Mutations in a minibinder directed at a Haemophilus DUF1871 family protein

The starting design is a helical minibinder of 69 residues that rests its first and third helices against a DUF1871 family protein from Haemophilus. All structures and outcomes described here are computational predictions, and none comes from an assay.

Target sequence: MEINEIRTIFLKYWDPILIGDNELLIDEYDNYVNSMFGYLKRDNIDIDDIVDLLILFENEMGVETDLYTKRNVASKLIK

Starting binder sequence: SPEERERRRFNARYARRLWPRIVFLYAKAAGSEAYDVLFERAEELLEEILRTGDPELLEEFVEVYRQMR

Here is the predicted structure of the unmutated complex.
Amino acid sequence: MEINEIRTIFLKYWDPILIGDNELLIDEYDNYVNSMFGYLKRDNIDIDDIVDLLILFENEMGVETDLYTKRNVASKLIK
Amino acid sequence: SPEERERRRFNARYARRLWPRIVFLYAKAAGSEAYDVLFERAEELLEEILRTGDPELLEEFVEVYRQMR
Repeated sequence: MEINEIRTIFLKYWDPILIGDNELLIDEYDNYVNSMFGYLKRDNIDIDDIVDLLILFENEMGVETDLYTKRNVASKLIK
Repeated sequence: SPEERERRRFNARYARRLWPRIVFLYAKAAGSEAYDVLFERAEELLEEILRTGDPELLEEFVEVYRQMR
């Protein structure tokens, strides 16, 4: 999974602050994209592990998406 | 044109969605004079963007956000 693929998934399917539909902030989530890129290199990562990391990111931003949103994003990242 | 009016409405909605983030960042700054200046400018820009949907003002508004985060 490449950086650009993760960025696209985050902007299209995660987007917890609802800014992904404008190119002005296409790089808004790039710190989290880079963190996820490194995290996905680990062995035996499942959907729940990725959801836990997304929760950590959301806590840092002071936002929350529903569980279905995070599980959907995680499933796209594992494939 | 109808397309331009729709784009201006989108710009206004986008600024309104970003505004709560600016308010959050300002609240975290806890009395920073630099953040006072940025927030005052953001308020001025928001008001005008909501009236006009001006794309150049939106770009400046996003830049103010970037300086705050």

The first helix lies along a target loop. Binder Phe10 packs on target Asp21 and Asn22, while binder Tyr14 contacts target Ile19, Asn22 and Leu25 and hydrogen bonds to the Ile19 backbone. Binder Arg17 reaches target Asp21 and the backbone of target Leu18, and binder Arg21 meets target Ile17 and the Met61 backbone. On the third helix, binder Leu58 and Val62 together cover target Leu24 and Leu25. Nearer the C terminus, binder Tyr65, Arg66 and Arg69 engage the acidic target residues Asp27 and Glu28.

Each mutant is made from, and compared with, the best design so far, called the current lead. Mutations always refer to the binder.

Should Phe24 in the first helix be changed to Leu, recognition of the target is predicted to deteriorate. Either side chain only grazes target Met61, and binder Arg69 stops packing on target Glu28. These small differences do not clearly explain the decline. The starting design remains the current lead.

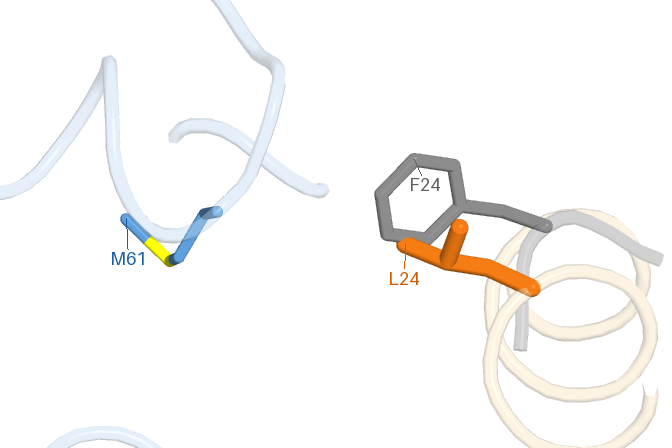
Phe24 to Leu beside target Met61, with the old side chain in gray, the new one in orange and target residues in blue. The close-ups each come from a single predicted structure, whose polar contacts are dashed; the description keeps to bonds found in a majority of the models.

Due to Phe10 to Asn, Tyr14 to Val and Arg21 to Val, all in the first helix, the modelled interaction is reinforced. Asn10 hydrogen bonds to target Asp21 and Asn22, polar residues against which the phenyl ring could only pack, and binder Asn11 also bonds to Asn22. Val14 retains the tyrosine's packing, and Val21 lies on hydrophobic target Ile17 and Met61, although each gives up a backbone hydrogen bond. Binder Arg17 loses its salt bridge. Better matching of polar and nonpolar surfaces may outweigh the losses, but this mutant cannot apportion the credit. It becomes the current lead.

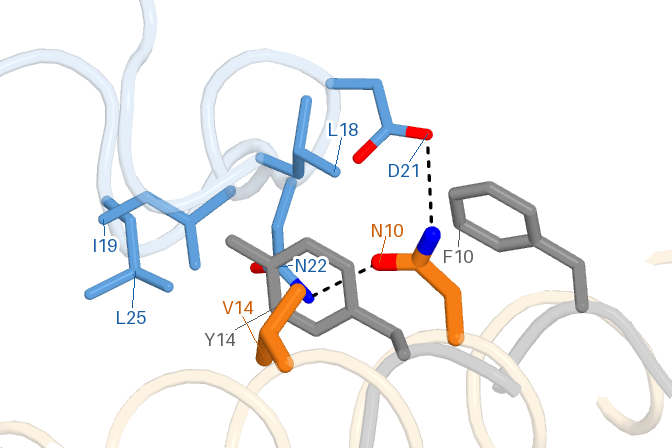
Tyr14 to Val and Phe10 to Asn, with target Leu18, Ile19, Asp21, Asn22 and Leu25.

Introducing Val14 to Ile, Phe24 to Glu and Tyr65 to Phe greatly lowers predicted affinity. No reliable binding pose emerges. The mutations enlarge the side chain on target Ile19, put a charge where a ring lay on target Met61 and Gly62, and remove a hydroxyl near target Glu28. Any of these could be responsible, and none is kept.

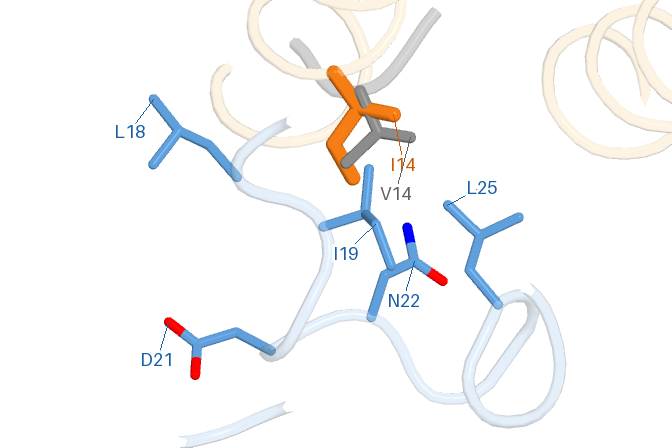
Val14 to Ile, with target Leu18, Ile19, Asp21, Asn22 and Leu25.

Should Tyr65 in the third helix become Gln, recognition is expected to deteriorate sharply. The model can no longer place the binder with confidence. Tyrosine packs on target Glu28 in the current lead, and flexible glutamine probably cannot replace that broad, rigid surface despite its capacity for hydrogen bonding. Tyr65 stays.

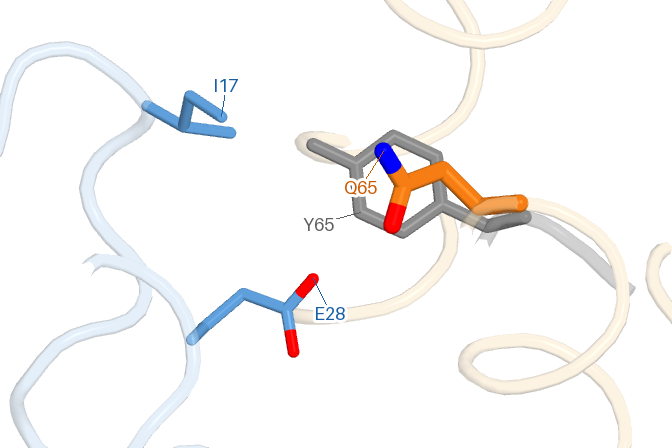
Tyr65 to Gln laid onto the earlier design's pose, with target Ile17 and Glu28.

Due to Arg17 to Asn in the first helix, the computed interaction is reinforced. Asparagine preserves the hydrogen bond to the backbone of target Leu18, while its packing shifts from that residue to target Ile17. With its salt bridge already gone, arginine may have been needlessly long and flexible for a bond that a short amide can make. This mutant becomes the current lead.

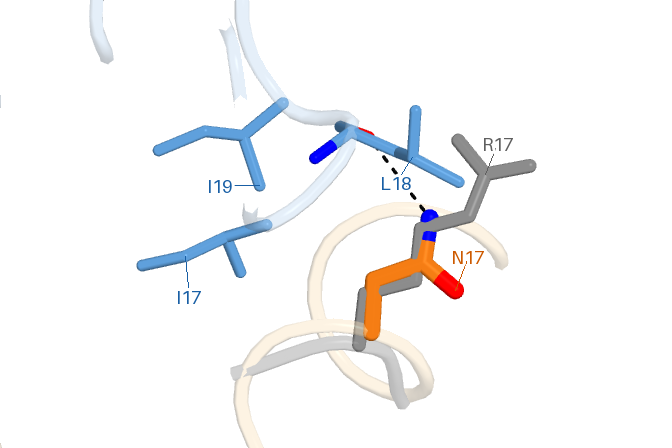
Arg17 to Asn, with target Ile17, Leu18 and Ile19.

Introducing Asn17 to Trp, Leu58 to Tyr and Glu59 to Trp lowers predicted affinity by a wide margin. The resulting pose is too uncertain to read. Large rings replace the amide beside the target loop and the third-helix residues resting on target Leu24. Crowding is plausible, though it cannot be assigned to one position, and the current lead stands.

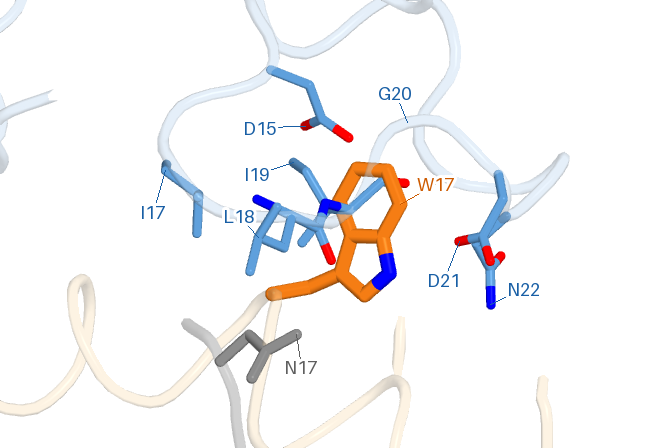
Asn17 to Trp laid onto the earlier design's pose, with the target's Asp15 and Ile17 through Asn22.

Should Asn10 be replaced by Lys, predicted recognition deteriorates. Lysine might seem a natural partner for target Asp21, yet it makes no stable contact, and the hydrogen bonds from position 10 to target Asp21 and Asn22 disappear. Binder Asn11 also releases Asn22. The site appears to reward a well-placed amide more than an opposite charge, and Asn10 is retained.

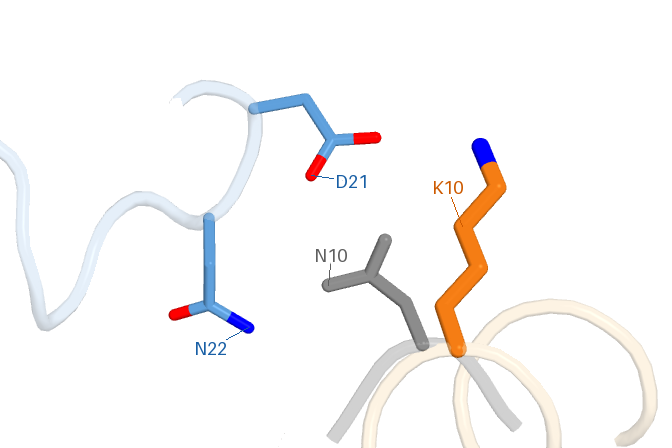
Asn10 to Lys, with target Asp21 and Asn22.

Due to Val14 to Leu, Asn17 to Lys and Arg51 to Glu, the modelled interaction is severely undermined. Leu14 touches the same target residues as valine, Lys17 still bonds to the backbone of target Leu18, and position 51, in the second helix, has no lasting target contact in either form. However, binder Asn10 and Asn11 lose their hydrogen bonds to the target loop. The longer side chains may displace that end of the first helix. The mutant is set aside.

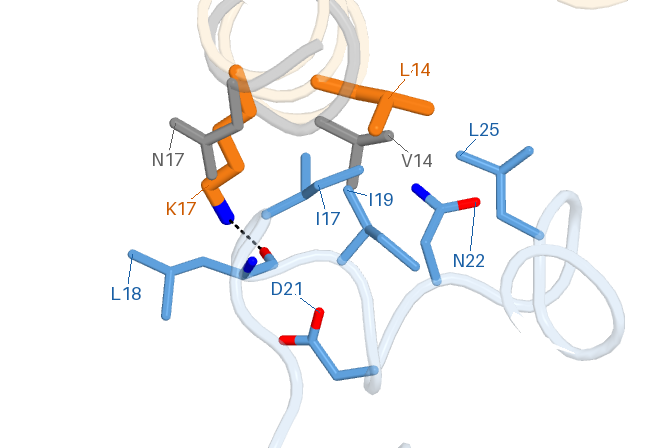
Val14 to Leu and Asn17 to Lys, with target Ile17, Leu18, Ile19, Asp21, Asn22 and Leu25.

Introducing Phe24 to Lys, Val62 to Phe and Arg66 to Thr markedly lowers expected affinity. No dependable pose is found. Together they remove the ring on target Met61 and Gly62, add bulk against target Leu25 and take away the charge paired with target Asp27 and Glu28. Their effects cannot be separated, and none is carried forward.

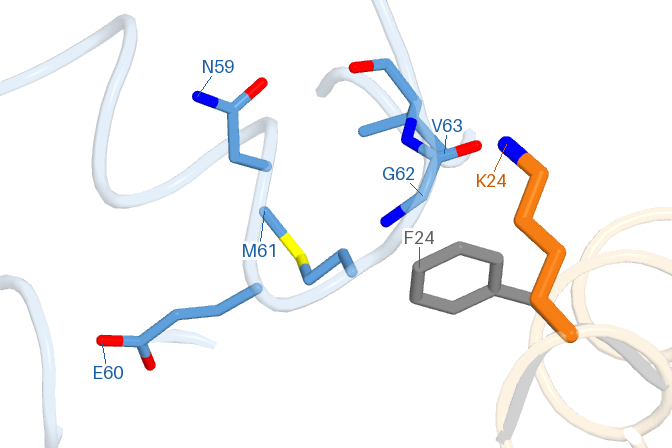
Phe24 to Lys laid onto the earlier design's pose, with target Asn59 through Val63.

Should Phe24 be changed to Asn, recognition is predicted to deteriorate. Where the ring packs on target Met61 and Gly62, asparagine merely brushes Glu60, Met61 and Gly62, and binder Arg66 loses its salt bridge to target Glu28. Taken with the leucine mutant, this suggests that a broad aromatic face suits the position, since it can lie close against a glycine backbone. Phe24 is kept.

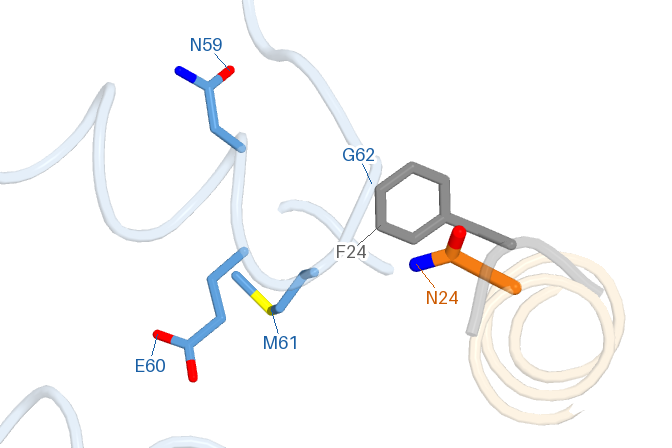
Phe24 to Asn, with target Asn59, Glu60, Met61 and Gly62.

Due to Arg66 to Val in the third helix, the computed interaction is undermined. Arginine forms salt bridges with target Asp27 and Glu28, whereas short, uncharged valine makes no steady contact with the target. Reach and positive charge probably both matter at this acidic patch. The current lead is unchanged.

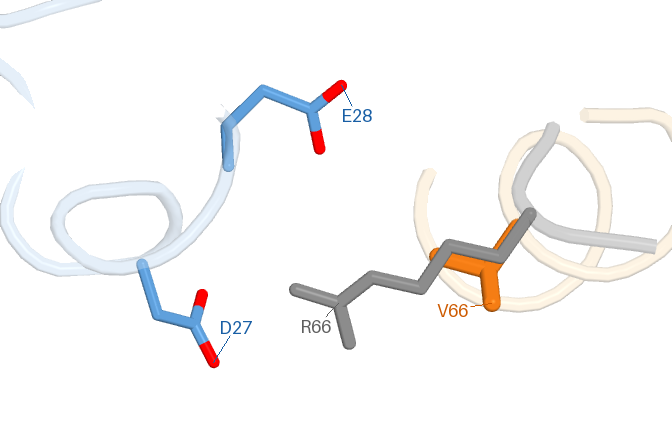
Arg66 to Val, with target Asp27 and Glu28.

Introducing Asn10 to Gln, Val62 to Asn and Tyr65 to Arg strongly lowers predicted affinity. The binder's placement becomes uncertain. The amide facing target Asp21 and Asn22 is lengthened, a polar group replaces valine on target Leu25, and the ring on target Glu28 is lost. The earlier Tyr65 to Gln result makes position 65 a suspect, without clearing the others. This mutant is discarded.

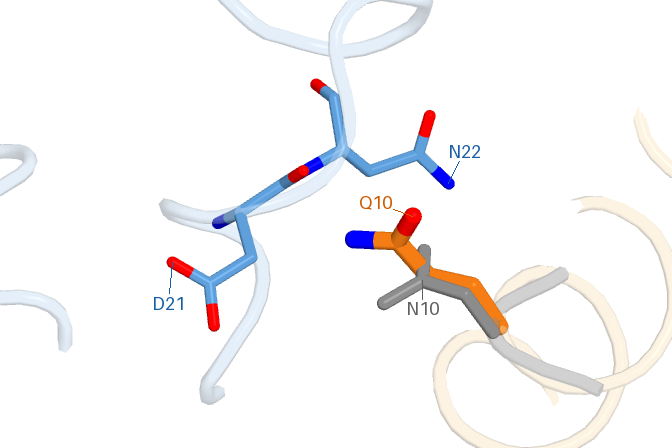
Asn10 to Gln, with target Asp21 and Asn22.

Should Asn11 to Asp, Arg13 to Leu and Leu18 to Val be made together, modelled recognition deteriorates greatly. The complex has no trustworthy pose. Adding an acid and removing a base near target Asp21 may create repulsion, while valine shortens the side chain that rested on target Ile17. No single cause can be identified, and the current lead stays.

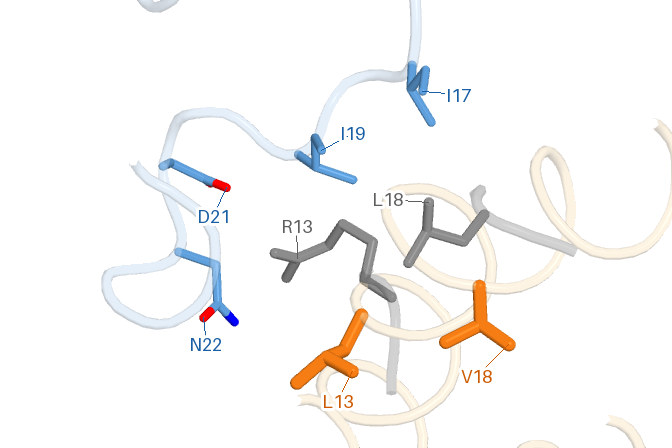
Leu18 to Val and Arg13 to Leu laid onto the earlier design's pose, with target Ile17, Ile19, Asp21 and Asn22.

Due to Val21 to Arg, which restores the starting residue, the predicted interaction is undermined. Arginine packs on target Ile17 and Met61 and regains its hydrogen bond to the Met61 backbone. Meanwhile, binder Asn17 and Leu18 lose their packing on target Ile17, and binder Val14 leaves target Leu25. Compact valine seems to let its neighbours settle against the target, and it is retained.

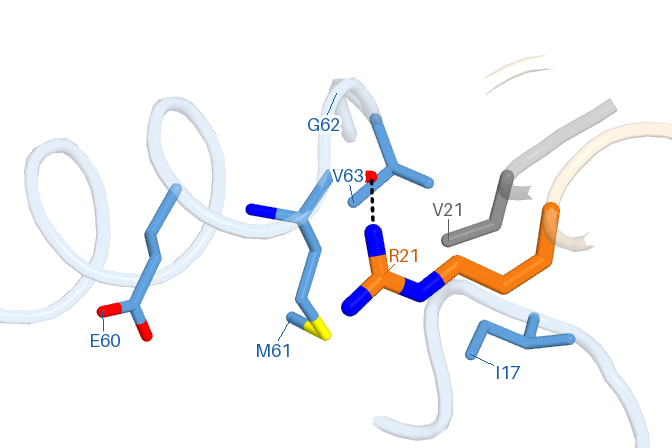
Val21 to Arg, with target Ile17 and Glu60 through Val63.

Introducing Leu58 to Phe into the third helix raises predicted affinity. The ring maintains contact with target Leu24 and extends to target Asn22. Elsewhere, binder Leu18 shifts from target Ile17 to Ile19, and binder Val14 leaves target Leu25. Binder Arg66 trades its salt bridge with target Glu28 for a bond to the target Leu24 backbone, and binder Arg69 packs on Glu28. Fuller coverage of the loop plausibly explains the gain. This mutant becomes the current lead.

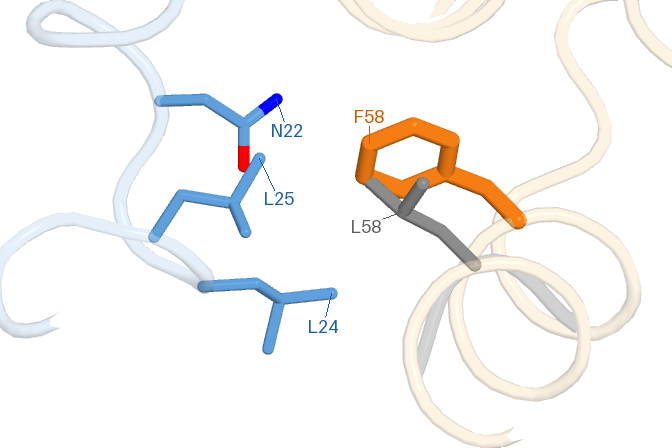
Leu58 to Phe, with target Asn22, Leu24 and Leu25.

Should Leu18 in the first helix be shortened to Ala, recognition is expected to deteriorate. Leucine packs on target Ile19, but alanine only skims target Ile17. A methyl group is probably too small to fill this hydrophobic space, so the binder keeps Leu18.

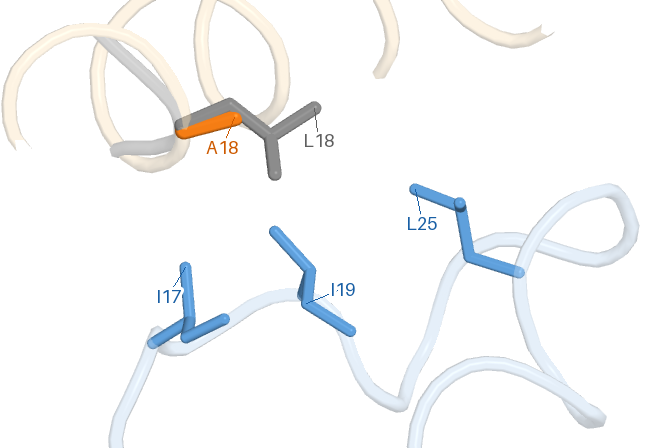
Leu18 to Ala, with target Ile17, Ile19 and Leu25.

Due to Tyr65 to Lys, the modelled interaction is heavily undermined. Lysine still packs on target Glu28 and replaces tyrosine's hydrogen bond with a salt bridge, while binder Arg69 stops packing there. The contacts alone hardly explain so large a loss. As with glutamine, the inference is that the aromatic ring supplies something a flexible chain cannot. Tyr65 remains.

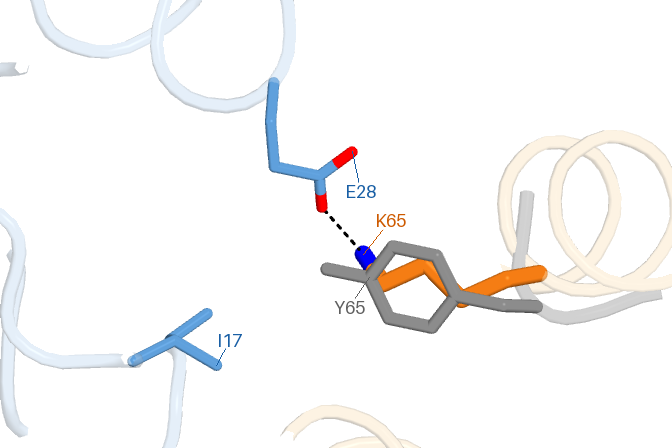
Tyr65 to Lys, with target Ile17 and Glu28.

Introducing Phe24 to Tyr keeps predicted affinity about the same. The ring still lies on target Met61 and Gly62, and the added hydroxyl bonds to the backbone of target Asn59. That bond may only repay the cost of shedding water, leaving the ring as the useful feature. The current lead retains Phe24.

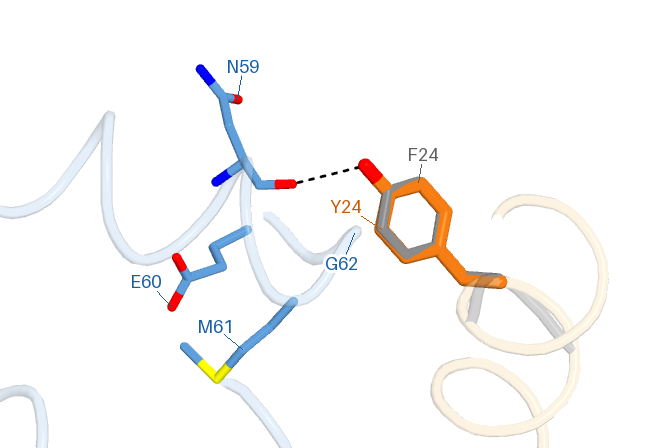
Phe24 to Tyr, with target Asn59, Glu60, Met61 and Gly62.

Should Asn17 to Leu, Lys28 to Tyr and Arg66 to Lys be combined, predicted recognition deteriorates sharply. Leu17 packs on target Leu18 but cannot supply the side-chain hydrogen bond to its backbone, and binder Val21 loses contact with target Ile17. Tyr28 gives up lysine's faint contact with target Glu60. Lys66 preserves the links to target Leu24 and Asp27. Position 17 is thus a likely contributor, though it is not isolated, and the mutant is not adopted.

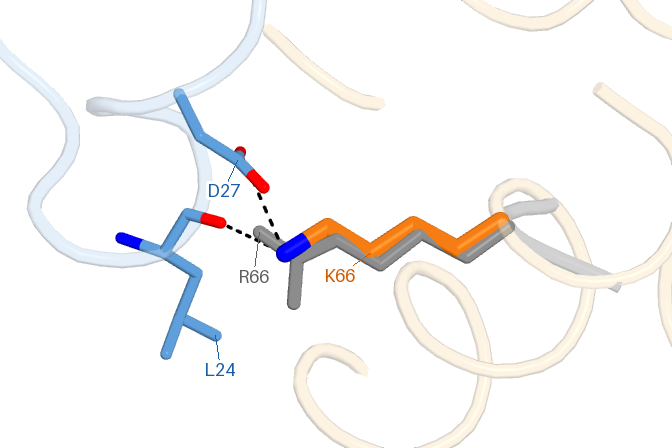
Arg66 to Lys, with the old binder laid onto the new pose, beside target Leu24 and Asp27.

The best design overall carries Phe10 to Asn, Tyr14 to Val, Arg17 to Asn, Arg21 to Val and Leu58 to Phe. It is predicted to bind far better than the starting design, and its interface is modelled with confidence.

Final binder sequence: SPEERERRRNNARVARNLWPVIVFLYAKAAGSEAYDVLFERAEELLEEILRTGDPELFEEFVEVYRQMR

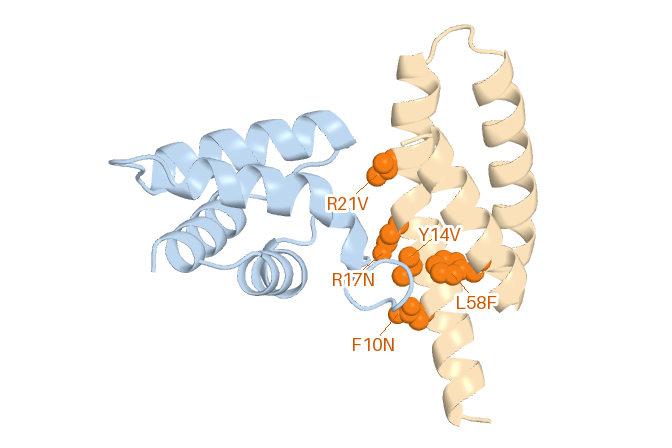
The whole final complex, with the target in pale blue, the binder in pale orange and side chains that differ from the start as orange spheres.

Along the first helix, the predictions favor short amides facing the polar groups of the target loop: binder Asn10 and Asn11 at target Asp21 and Asn22, and binder Asn17 at the backbone of target Leu18. Binder Arg13 adds a salt bridge to target Asp21. Target Ile17 and Ile19 are best met by aliphatic residues, with compact valines at binder positions 14 and 21 and leucine at 18, although position 14 is never varied alone. Binder position 24 suits Phe or Tyr over target Met61 and Gly62.

Along the third helix, the predictions favor binder Phe58 on target Asn22 and Leu24, with binder Glu59 and Val62 retained against target Leu24 and Leu25. The acidic target residues Asp27 and Glu28 call for binder Tyr65, which is especially sensitive to replacement, and a long basic side chain at 66, accompanied by Arg69.

The changes to avoid, on these predictions, are losing the ring at binder position 24 or 65, trimming 18 or 66 to a small nonpolar residue, and placing long basic side chains at 10, 17 or 21. An extra salt bridge or hydrogen bond does not by itself improve computed binding to this target, which appears to depend more on side chains of the right length and shape.